Q: The target is a DUF1553 domain-containing protein from an Acidobacteriota bacterium, and the sequence may be one domain of it: MQALNLLNDPVFFEAAQGLAMRILSEKKGGTADRIRYGFELCTSRPPDSDEIQRLTLYFNRQRDSLKSEPNAVPAMFPNRIDGTDPVDAAAWTGVSSVLLNLDEFITRE
The binder is an 80-residue minibinder, and its starting sequence is: SAKALLNVFRGVAANLEFLIIDESLEPSEKTKRKIEELFSAVDKLIEKAKEMGNKELYNYFKSKRKKIQKEYEEVLKANQ

Predicted structure:
């Protein structure tokens, strides 16, 4: 199965939104705790410190980018979660899209 | 549909941005090839937006494509 074929399916992005919702509602830790949770859900192993660092950097960059594109925020994450900044929720959709595609990054030669 | 195409674009762009970060931290030919594959996928989405006649979507995709390309070129330059 090719990861690019999954990315070409619009349902894949909807799955990323669903995973973001799950991470946000089920895990109440900081960014690293949420990355560990989502990573293990997708890969069945814990991330190493480099993987946490890269995904944390990516999350922060997505959050900053979304602050400058407020019209993109509801499209990235259309639901509301009490106590969660909508910009953060939208950034978690971006992270979740990467997490769902990790098999392509980690297991490919 | 425009919504479906935008959803595909957002997934591809998210993964492309992550790979560019990965390349900046640990350069590799494997990562460069994946980045180039995803840029090609973005270019196909731009053509689909054009074929639909959706100028707003086409312009948005082109603008994002250009921004991401500039980020990648800066990473390649910094890694030299």
């Amino acid at each position: 199965m090719q990861a690019l074929n999954l990315l070409n399916d619009p349902v894949f992005f909807e799955a990323a939104q669903g995973l973001a919702m799950r991470i946000l509602s089920e895990k109440k830790g900081g960014t690293a705790d949420r990355i560990r949770y989502g990573f293990e859900l997708c890969t069945s192993r814990p991330p190493d410190s480099d993987e946490i660092q890269r995904l944390t950097l990516y999350f922060n960059r997505q959050r900053d980018s979304l602050k400058s594109e407020p019209n993109a925020v509801p499209a990235m994450f259309p639901n509301r979660i009490d106590g969660t900044d909508p910009v953060d929720a939208a950034a978690w959709t971006g992270v979740s899209s990467v997490l769902l595609n990790l098999d392509e990054f980690i297991t490919r030669e | 549909s425009a919504k479906a195409l935008l959803n595909v674009f957002r997934g591809v762009a998210a993964n492309l941005e992550f790979l560019i970060i990965d390349e900046s931290l640990e350069p590799s030919e494997k990562t460069k090839r994946k980045i180039e594959e995803l840029f090609s996928a973005v270019d196909k989405l731009i053509e689909k937006a054009k074929e639909m006649g959706n100028k707003e979507l086409y312009n948005y995709f082109k603008s994002k494509r250009k921004k991401i390309q500039k980020e990648y070129e800066e990473v390649l330059k910094a890694n030299q």
Structures and effects alike are computed from the modelled interface, not measured by experiment. The first step is F18K, in the binder's helix 1. Is it an upgrade over the incumbent, here the starting design, for binding?

A: No, it's a downgrade, and a large one by prediction. In the incumbent, the binder's F18 lies against the target's R54, L55, Y58, V98 and F105, a largely hydrophobic and aromatic patch. With K18 the model no longer settles on a trustworthy placement, so there are no new contacts to read. A likely reason is that lysine brings a positive charge to a greasy site whose one charged member, R54, is also positive. The starting design stays the incumbent.

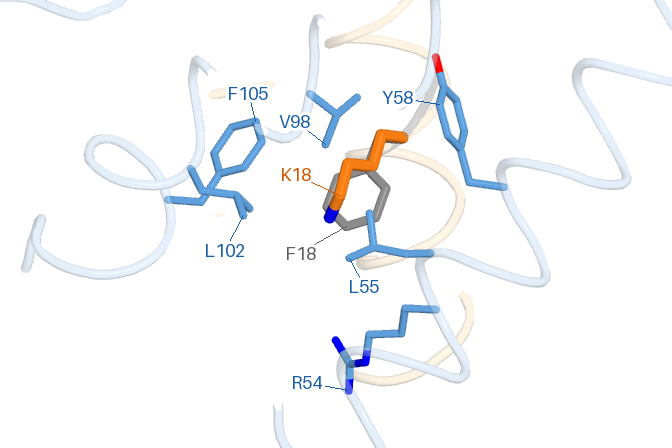
Close-up of F18K laid onto the earlier design's pose, with the old side chain in gray, the new one in orange and the target's R54, L55, Y58, V98, L102 and F105 in blue. The close-ups each come from a single predicted structure, whose polar contacts are dashed; some don't hold up in repeat predictions, and the text doesn't count them.

Q: I21 sits one helical turn further along the same helix. Would the I21L variant hurt the binder's grip on the target?

A: No, the prediction is that it would improve it. The contacts don't explain why: I21 touches the target's L57, Y58 and R61, and L21 touches the same three. The only listed difference is a loss, since the binder's F18 no longer contacts R54. Leucine and isoleucine are equally greasy and differ only in shape, so a better fit is possible but not shown. I21L is carried forward into the new incumbent.

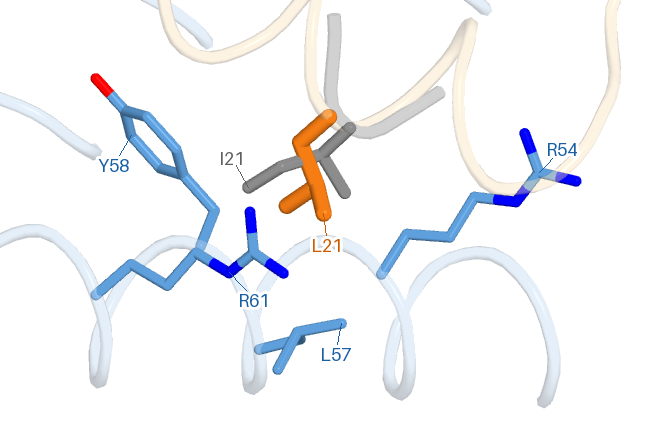
Close-up of I21L with the target's R54, L57, Y58 and R61.

Q: The same position is then changed again, from the new leucine to threonine. Is the L21T variant predicted to be the better binder here?

A: No, it is predicted to be far worse. T21 still reaches the target's L57 and Y58 but loses R61. Around it, the binder's D22 and E26 give up their salt bridges with the target's R54, and L25 loses its contact with that arginine. Some contacts appear in exchange: N7 meets P10, F18 meets R54, and the backbone of L19 hydrogen-bonds to R54. They evidently don't compensate in the model. Threonine is smaller and more polar than leucine, so it probably fills this greasy spot less well. L21 stays.

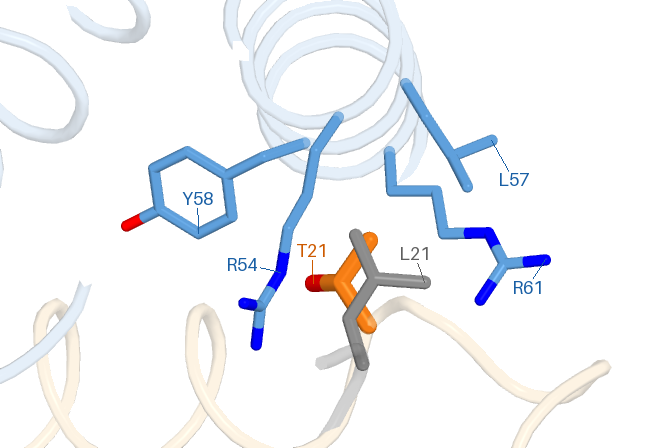
Close-up of L21T with the target's R54, L57, Y58 and R61.

Q: Now helix 2, where K34 becomes tyrosine. Could you please describe how the K34Y variant fares against the target compared with the incumbent?

A: It fares about equally, by prediction. The binder's K34 forms a salt bridge with the target's E104; Y34 gives that up and lies against F105 instead. Nearby, the side chain of the binder's K30 gains a hydrogen bond to the backbone of F105. One reading is that the aromatic contact and the new hydrogen bond make up for the lost charge pair. The incumbent keeps K34.

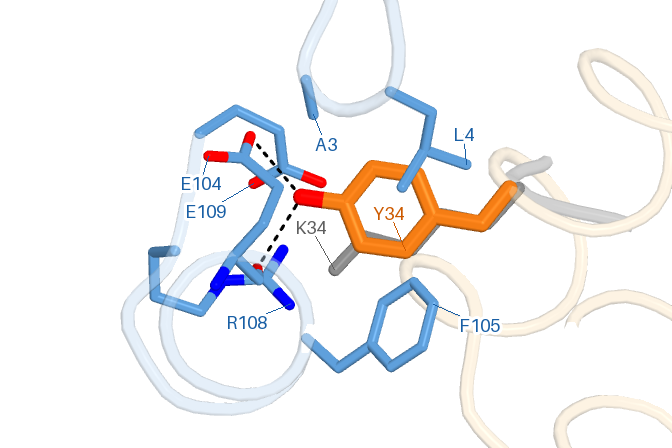
Close-up of K34Y with the target's A3, L4, E104, F105, R108 and E109.

Q: The following step makes two substitutions together, L25F in helix 1 and K34Y again in helix 2. Is the pair an upgrade over the incumbent for binding?

A: No, the pair is a predicted downgrade. F25 keeps the contact L25 has with the target's R54 but loses the one with L57. Y34 swaps the salt bridge with E104 for a simple contact there, plus a hydrogen bond to N101. The binder's D22 and E26 also lose their salt bridges with R54, while F18 gains a contact and a backbone hydrogen bond to that residue, and N7 gains P10. Since K34Y alone comes out level, suspicion falls on L25F, perhaps because the bulkier ring disturbs the acids' pairing with R54. L25F is not tested alone, though, so the two could also be acting jointly. Neither is kept.

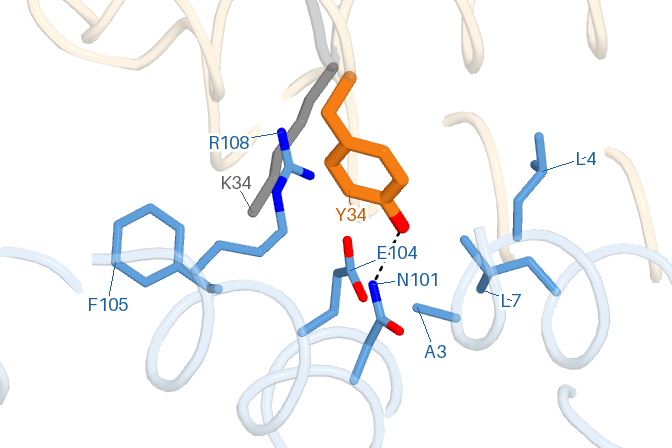
Close-up of K34Y in the variant that also carries L25F, with the target's A3, L4, L7, N101, E104, F105 and R108.

Q: Near the start of helix 1, N7 is replaced by tyrosine. Would the N7Y variant hurt the binder's grip on the target?

A: No, it is expected to improve it. In the incumbent, N7 touches only the target's F13. Y7 touches P10, F13, E14 and Q17, and also hydrogen-bonds to Q17. A large aromatic side chain with a hydroxyl plausibly suits a spot that offers both a phenylalanine and polar neighbours. N7Y joins I21L in the new incumbent.

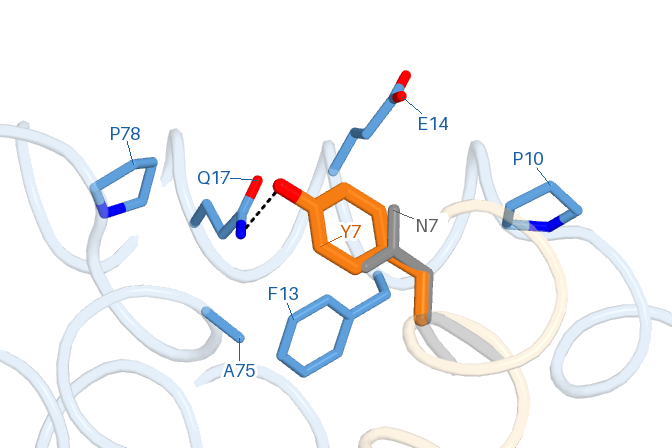
Close-up of N7Y with the target's P10, F13, E14, Q17, A75 and P78.

Q: Two positions in helix 1 change at once: E17Q and L21Q. Is this double variant predicted to be the better binder here?

A: No, it is predicted to be worse. Q17 keeps the hydrogen bond that E17 makes to the target's Q62. Q21 still touches L57 and Y58 but loses R61, and its side chain gains hydrogen bonds to the backbone of R54 and Y58. So polar contacts are added and the prediction still falls. Placing a polar side chain among greasy contacts may cost more than those bonds return, but the step cannot by itself divide the blame between the two substitutions. E17 and L21 both stay.

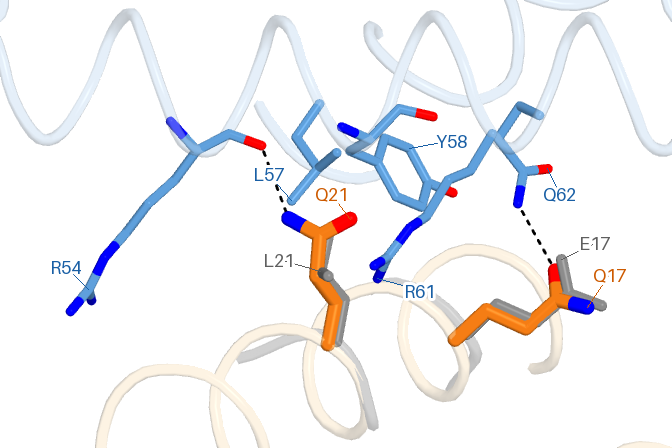
Close-up of E17Q and L21Q with the target's R54, L57, Y58, R61 and Q62.

Q: Another pair in helix 1 follows, R10Y with F18W. Could you please describe how this variant fares against the target compared with the incumbent?

A: It fares better, by prediction. R10 touches the target's F13, A72 and M76; Y10 keeps all three and adds A75. W18 touches the same residues as F18 does, namely R54, L55, Y58 and V98. Elsewhere, the binder's K64 gains a contact with E69. Trading a charged side chain for an aromatic one beside F13, two alanines and a methionine makes chemical sense, and so does a larger aromatic at 18, but the gain belongs to the pair. Both substitutions enter the new incumbent.

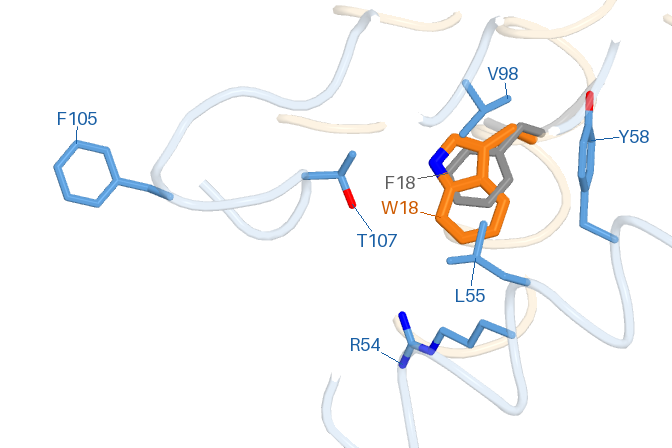
Close-up of F18W, from the variant that also carries R10Y, with the target's R54, L55, Y58, V98, F105 and T107.

Q: Position 10 is revisited, with the new tyrosine changed to leucine. Is Y10L an upgrade over the incumbent for binding?

A: No, it's a sideways move in the predictions. L10 keeps the target's F13, A75 and M76 and loses A72. Small contacts appear elsewhere: the binder's W18 with I106, K34 with E104 and E37 with M1. Leucine is greasy too, which may be enough for this patch. Y10 stays.

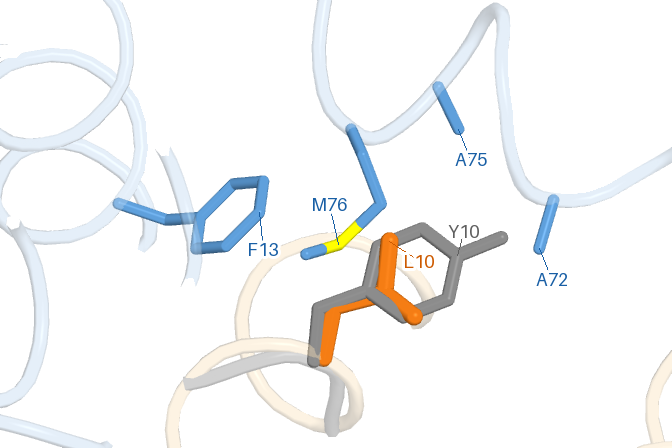
Close-up of Y10L with the target's F13, A72, A75 and M76.

Q: V12, also in helix 1, is trimmed to alanine. Would the V12A variant hurt the binder's grip on the target?

A: No, binding is predicted to hold steady. V12 has only a marginal contact with the target's L7, and A12 has much the same. With so little interface at stake, a smaller side chain probably has little to lose. The incumbent keeps V12.

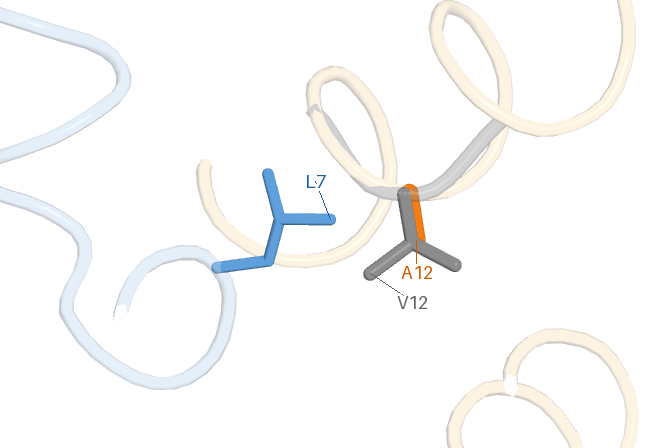
Close-up of V12A with the target's L7.

Q: Back at position 18, the tryptophan becomes isoleucine. Is the W18I variant predicted to be the better binder here?

A: No, it is predicted to be far worse. I18 keeps the target's Y58 and V98, loses R54 and L55, and picks up Q62 and F105. The surroundings shift as well. The binder's Y7 loses its hydrogen bond to Q17, the backbone of A14 loses its own to Y58, and N15 loses V98. The gains are E17 hydrogen-bonding to S65, D22 to Y58, and a salt bridge from K34 to E104. Isoleucine is hydrophobic, so greasiness alone doesn't seem to be enough; it is smaller than tryptophan and has no aromatic ring. W18 stays.

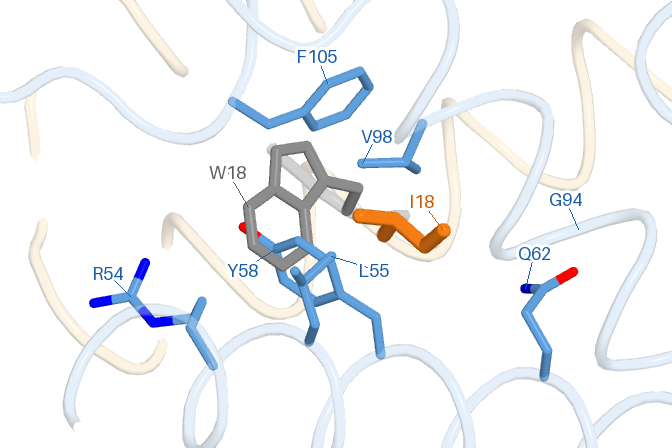
Close-up of W18I with the target's R54, L55, Y58, Q62, G94, V98 and F105.

Q: In helix 3, K67 becomes arginine. Could you please describe how the K67R variant fares against the target compared with the incumbent?

A: It fares about equally, by prediction. K67 only grazes the target's S65, whereas R67 forms a salt bridge with E69. That looks like a gain on paper, yet the prediction doesn't move. Perhaps E69 gains little from another positive partner, with the binder's K64 already beside it. K67 is retained.

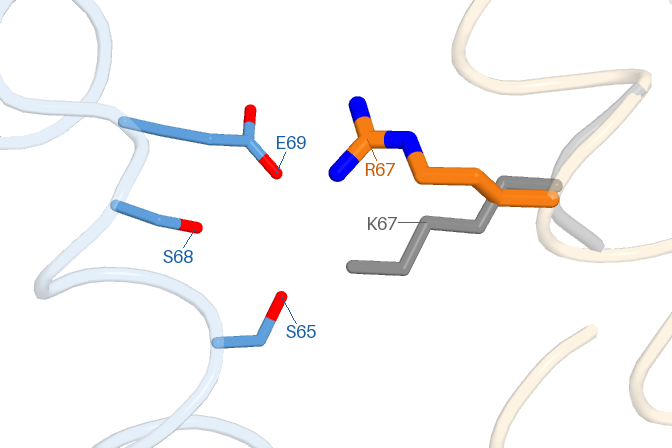
Close-up of K67R with the target's S65, S68 and E69.

Q: E17 is tested by itself this time, as serine. Is E17S an upgrade over the incumbent for binding?

A: No, it's a sideways move, as modelled. E17 hydrogen-bonds to the target's Q62; the shorter S17 loses that bond and only brushes Y58 and Q62. The bond therefore seems to contribute little to the predicted binding. This also hints that L21Q accounts for much of the earlier double variant's loss, though serine is not glutamine. E17 remains in the incumbent.

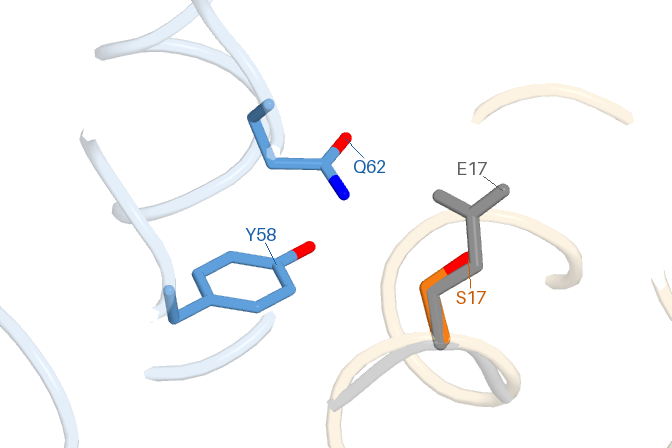
Close-up of E17S with the target's Y58 and Q62.

Q: L25 changes to methionine. Would the L25M variant hurt the binder's grip on the target?

A: No, binding should hold steady, according to the prediction. L25 touches the target's R54, and M25 does the same. Both side chains are hydrophobic and similar in size, which fits the lack of change. L25 stays.

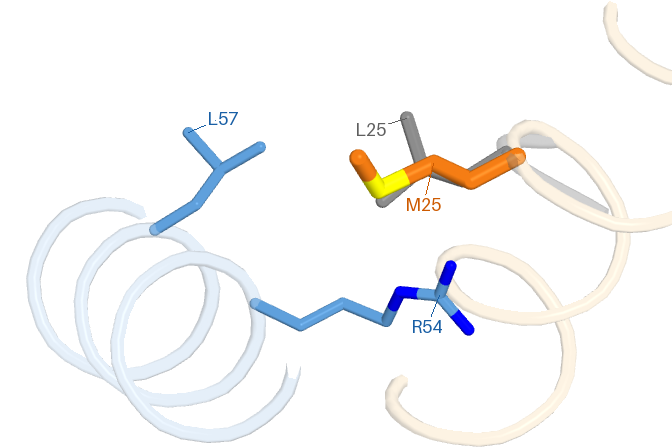
Close-up of L25M with the target's R54 and L57.

Q: Position 10 comes up once more, with tyrosine replaced by phenylalanine. Is the Y10F variant predicted to be the better binder here?

A: No, it is predicted to be comparable. F10 touches the same target residues as Y10: F13, A72, A75 and M76. The binder's A14 also gains a contact with G94. The two side chains differ only by a hydroxyl, which makes no listed hydrogen bond to the target, so its removal plausibly matters little. Y10 stays.

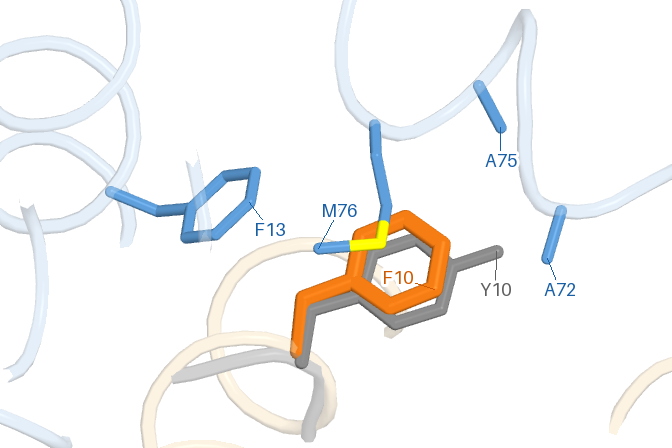
Close-up of Y10F with the target's F13, A72, A75 and M76.

Q: Finally, L21 is cut back to alanine. Could you please describe how the L21A variant fares against the target compared with the incumbent?

A: It fares worse, by prediction. L21 lies against the target's L57 and Y58, while A21 manages only a faint touch on R61. The binder's E17 loses its hydrogen bond to Q62, L25 loses R54, and E26 loses its salt bridge with R54; A14 gains G94. Alanine is probably too small to fill the space leucine occupies. L21 stays.

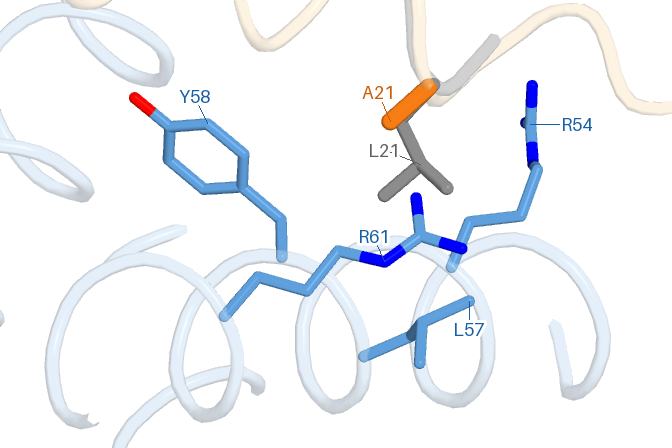
Close-up of L21A with the target's R54, L57, Y58 and R61.

Q: Which design stands at the end, and what separates it from the start?

A: It is the incumbent from the R10Y and F18W step, carrying N7Y, R10Y, F18W and I21L. It is predicted to bind far better than the starting design, though whether it binds in reality is unknown. Its sequence is: SAKALLYVFYGVAANLEWLILDESLEPSEKTKRKIEELFSAVDKLIEKAKEMGNKELYNYFKSKRKKIQKEYEEVLKANQ

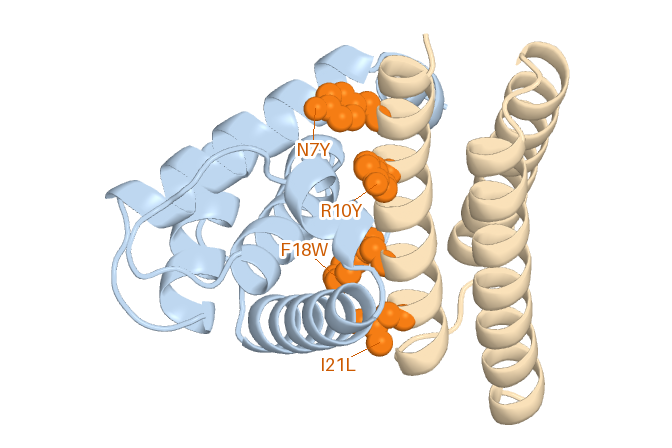
The whole final complex, with the target in pale blue, the binder in pale orange and the side chains that differ from the start as orange spheres.

Q: What, then, does this target want from a binder?

A: The predictions favor a helix that lays a greasy, largely aromatic face on the target, with charges at its edge. Position 18 is the most demanding: it wants a large aromatic against R54, L55, Y58 and V98, since lysine and isoleucine both fall far behind. Tryptophan's edge over phenylalanine is less certain, because it arrives together with R10Y. Position 21 wants leucine against L57 and Y58. Isoleucine is somewhat weaker, alanine and threonine lose ground, and glutamine does too, though only in company with E17Q.

Position 7 favors tyrosine, which reaches P10, F13, E14 and Q17. Position 10 accepts tyrosine, phenylalanine or leucine beside F13, A75 and M76, so a hydrophobic character seems to matter more there than a particular shape. At position 25, leucine and methionine serve equally, while phenylalanine is doubtful, having been tried only alongside K34Y.

The acids D22 and E26 pair with the target's R54. Those pairings vanish in several weaker variants, so they look worth protecting, although neither acid is itself varied. Positions 12, 17, 34 and 67 tolerate the single changes tried, and an added salt bridge or hydrogen bond there is no promise of gain. What to avoid, above all, is a charged or undersized side chain at 18, or a small or polar one at 21.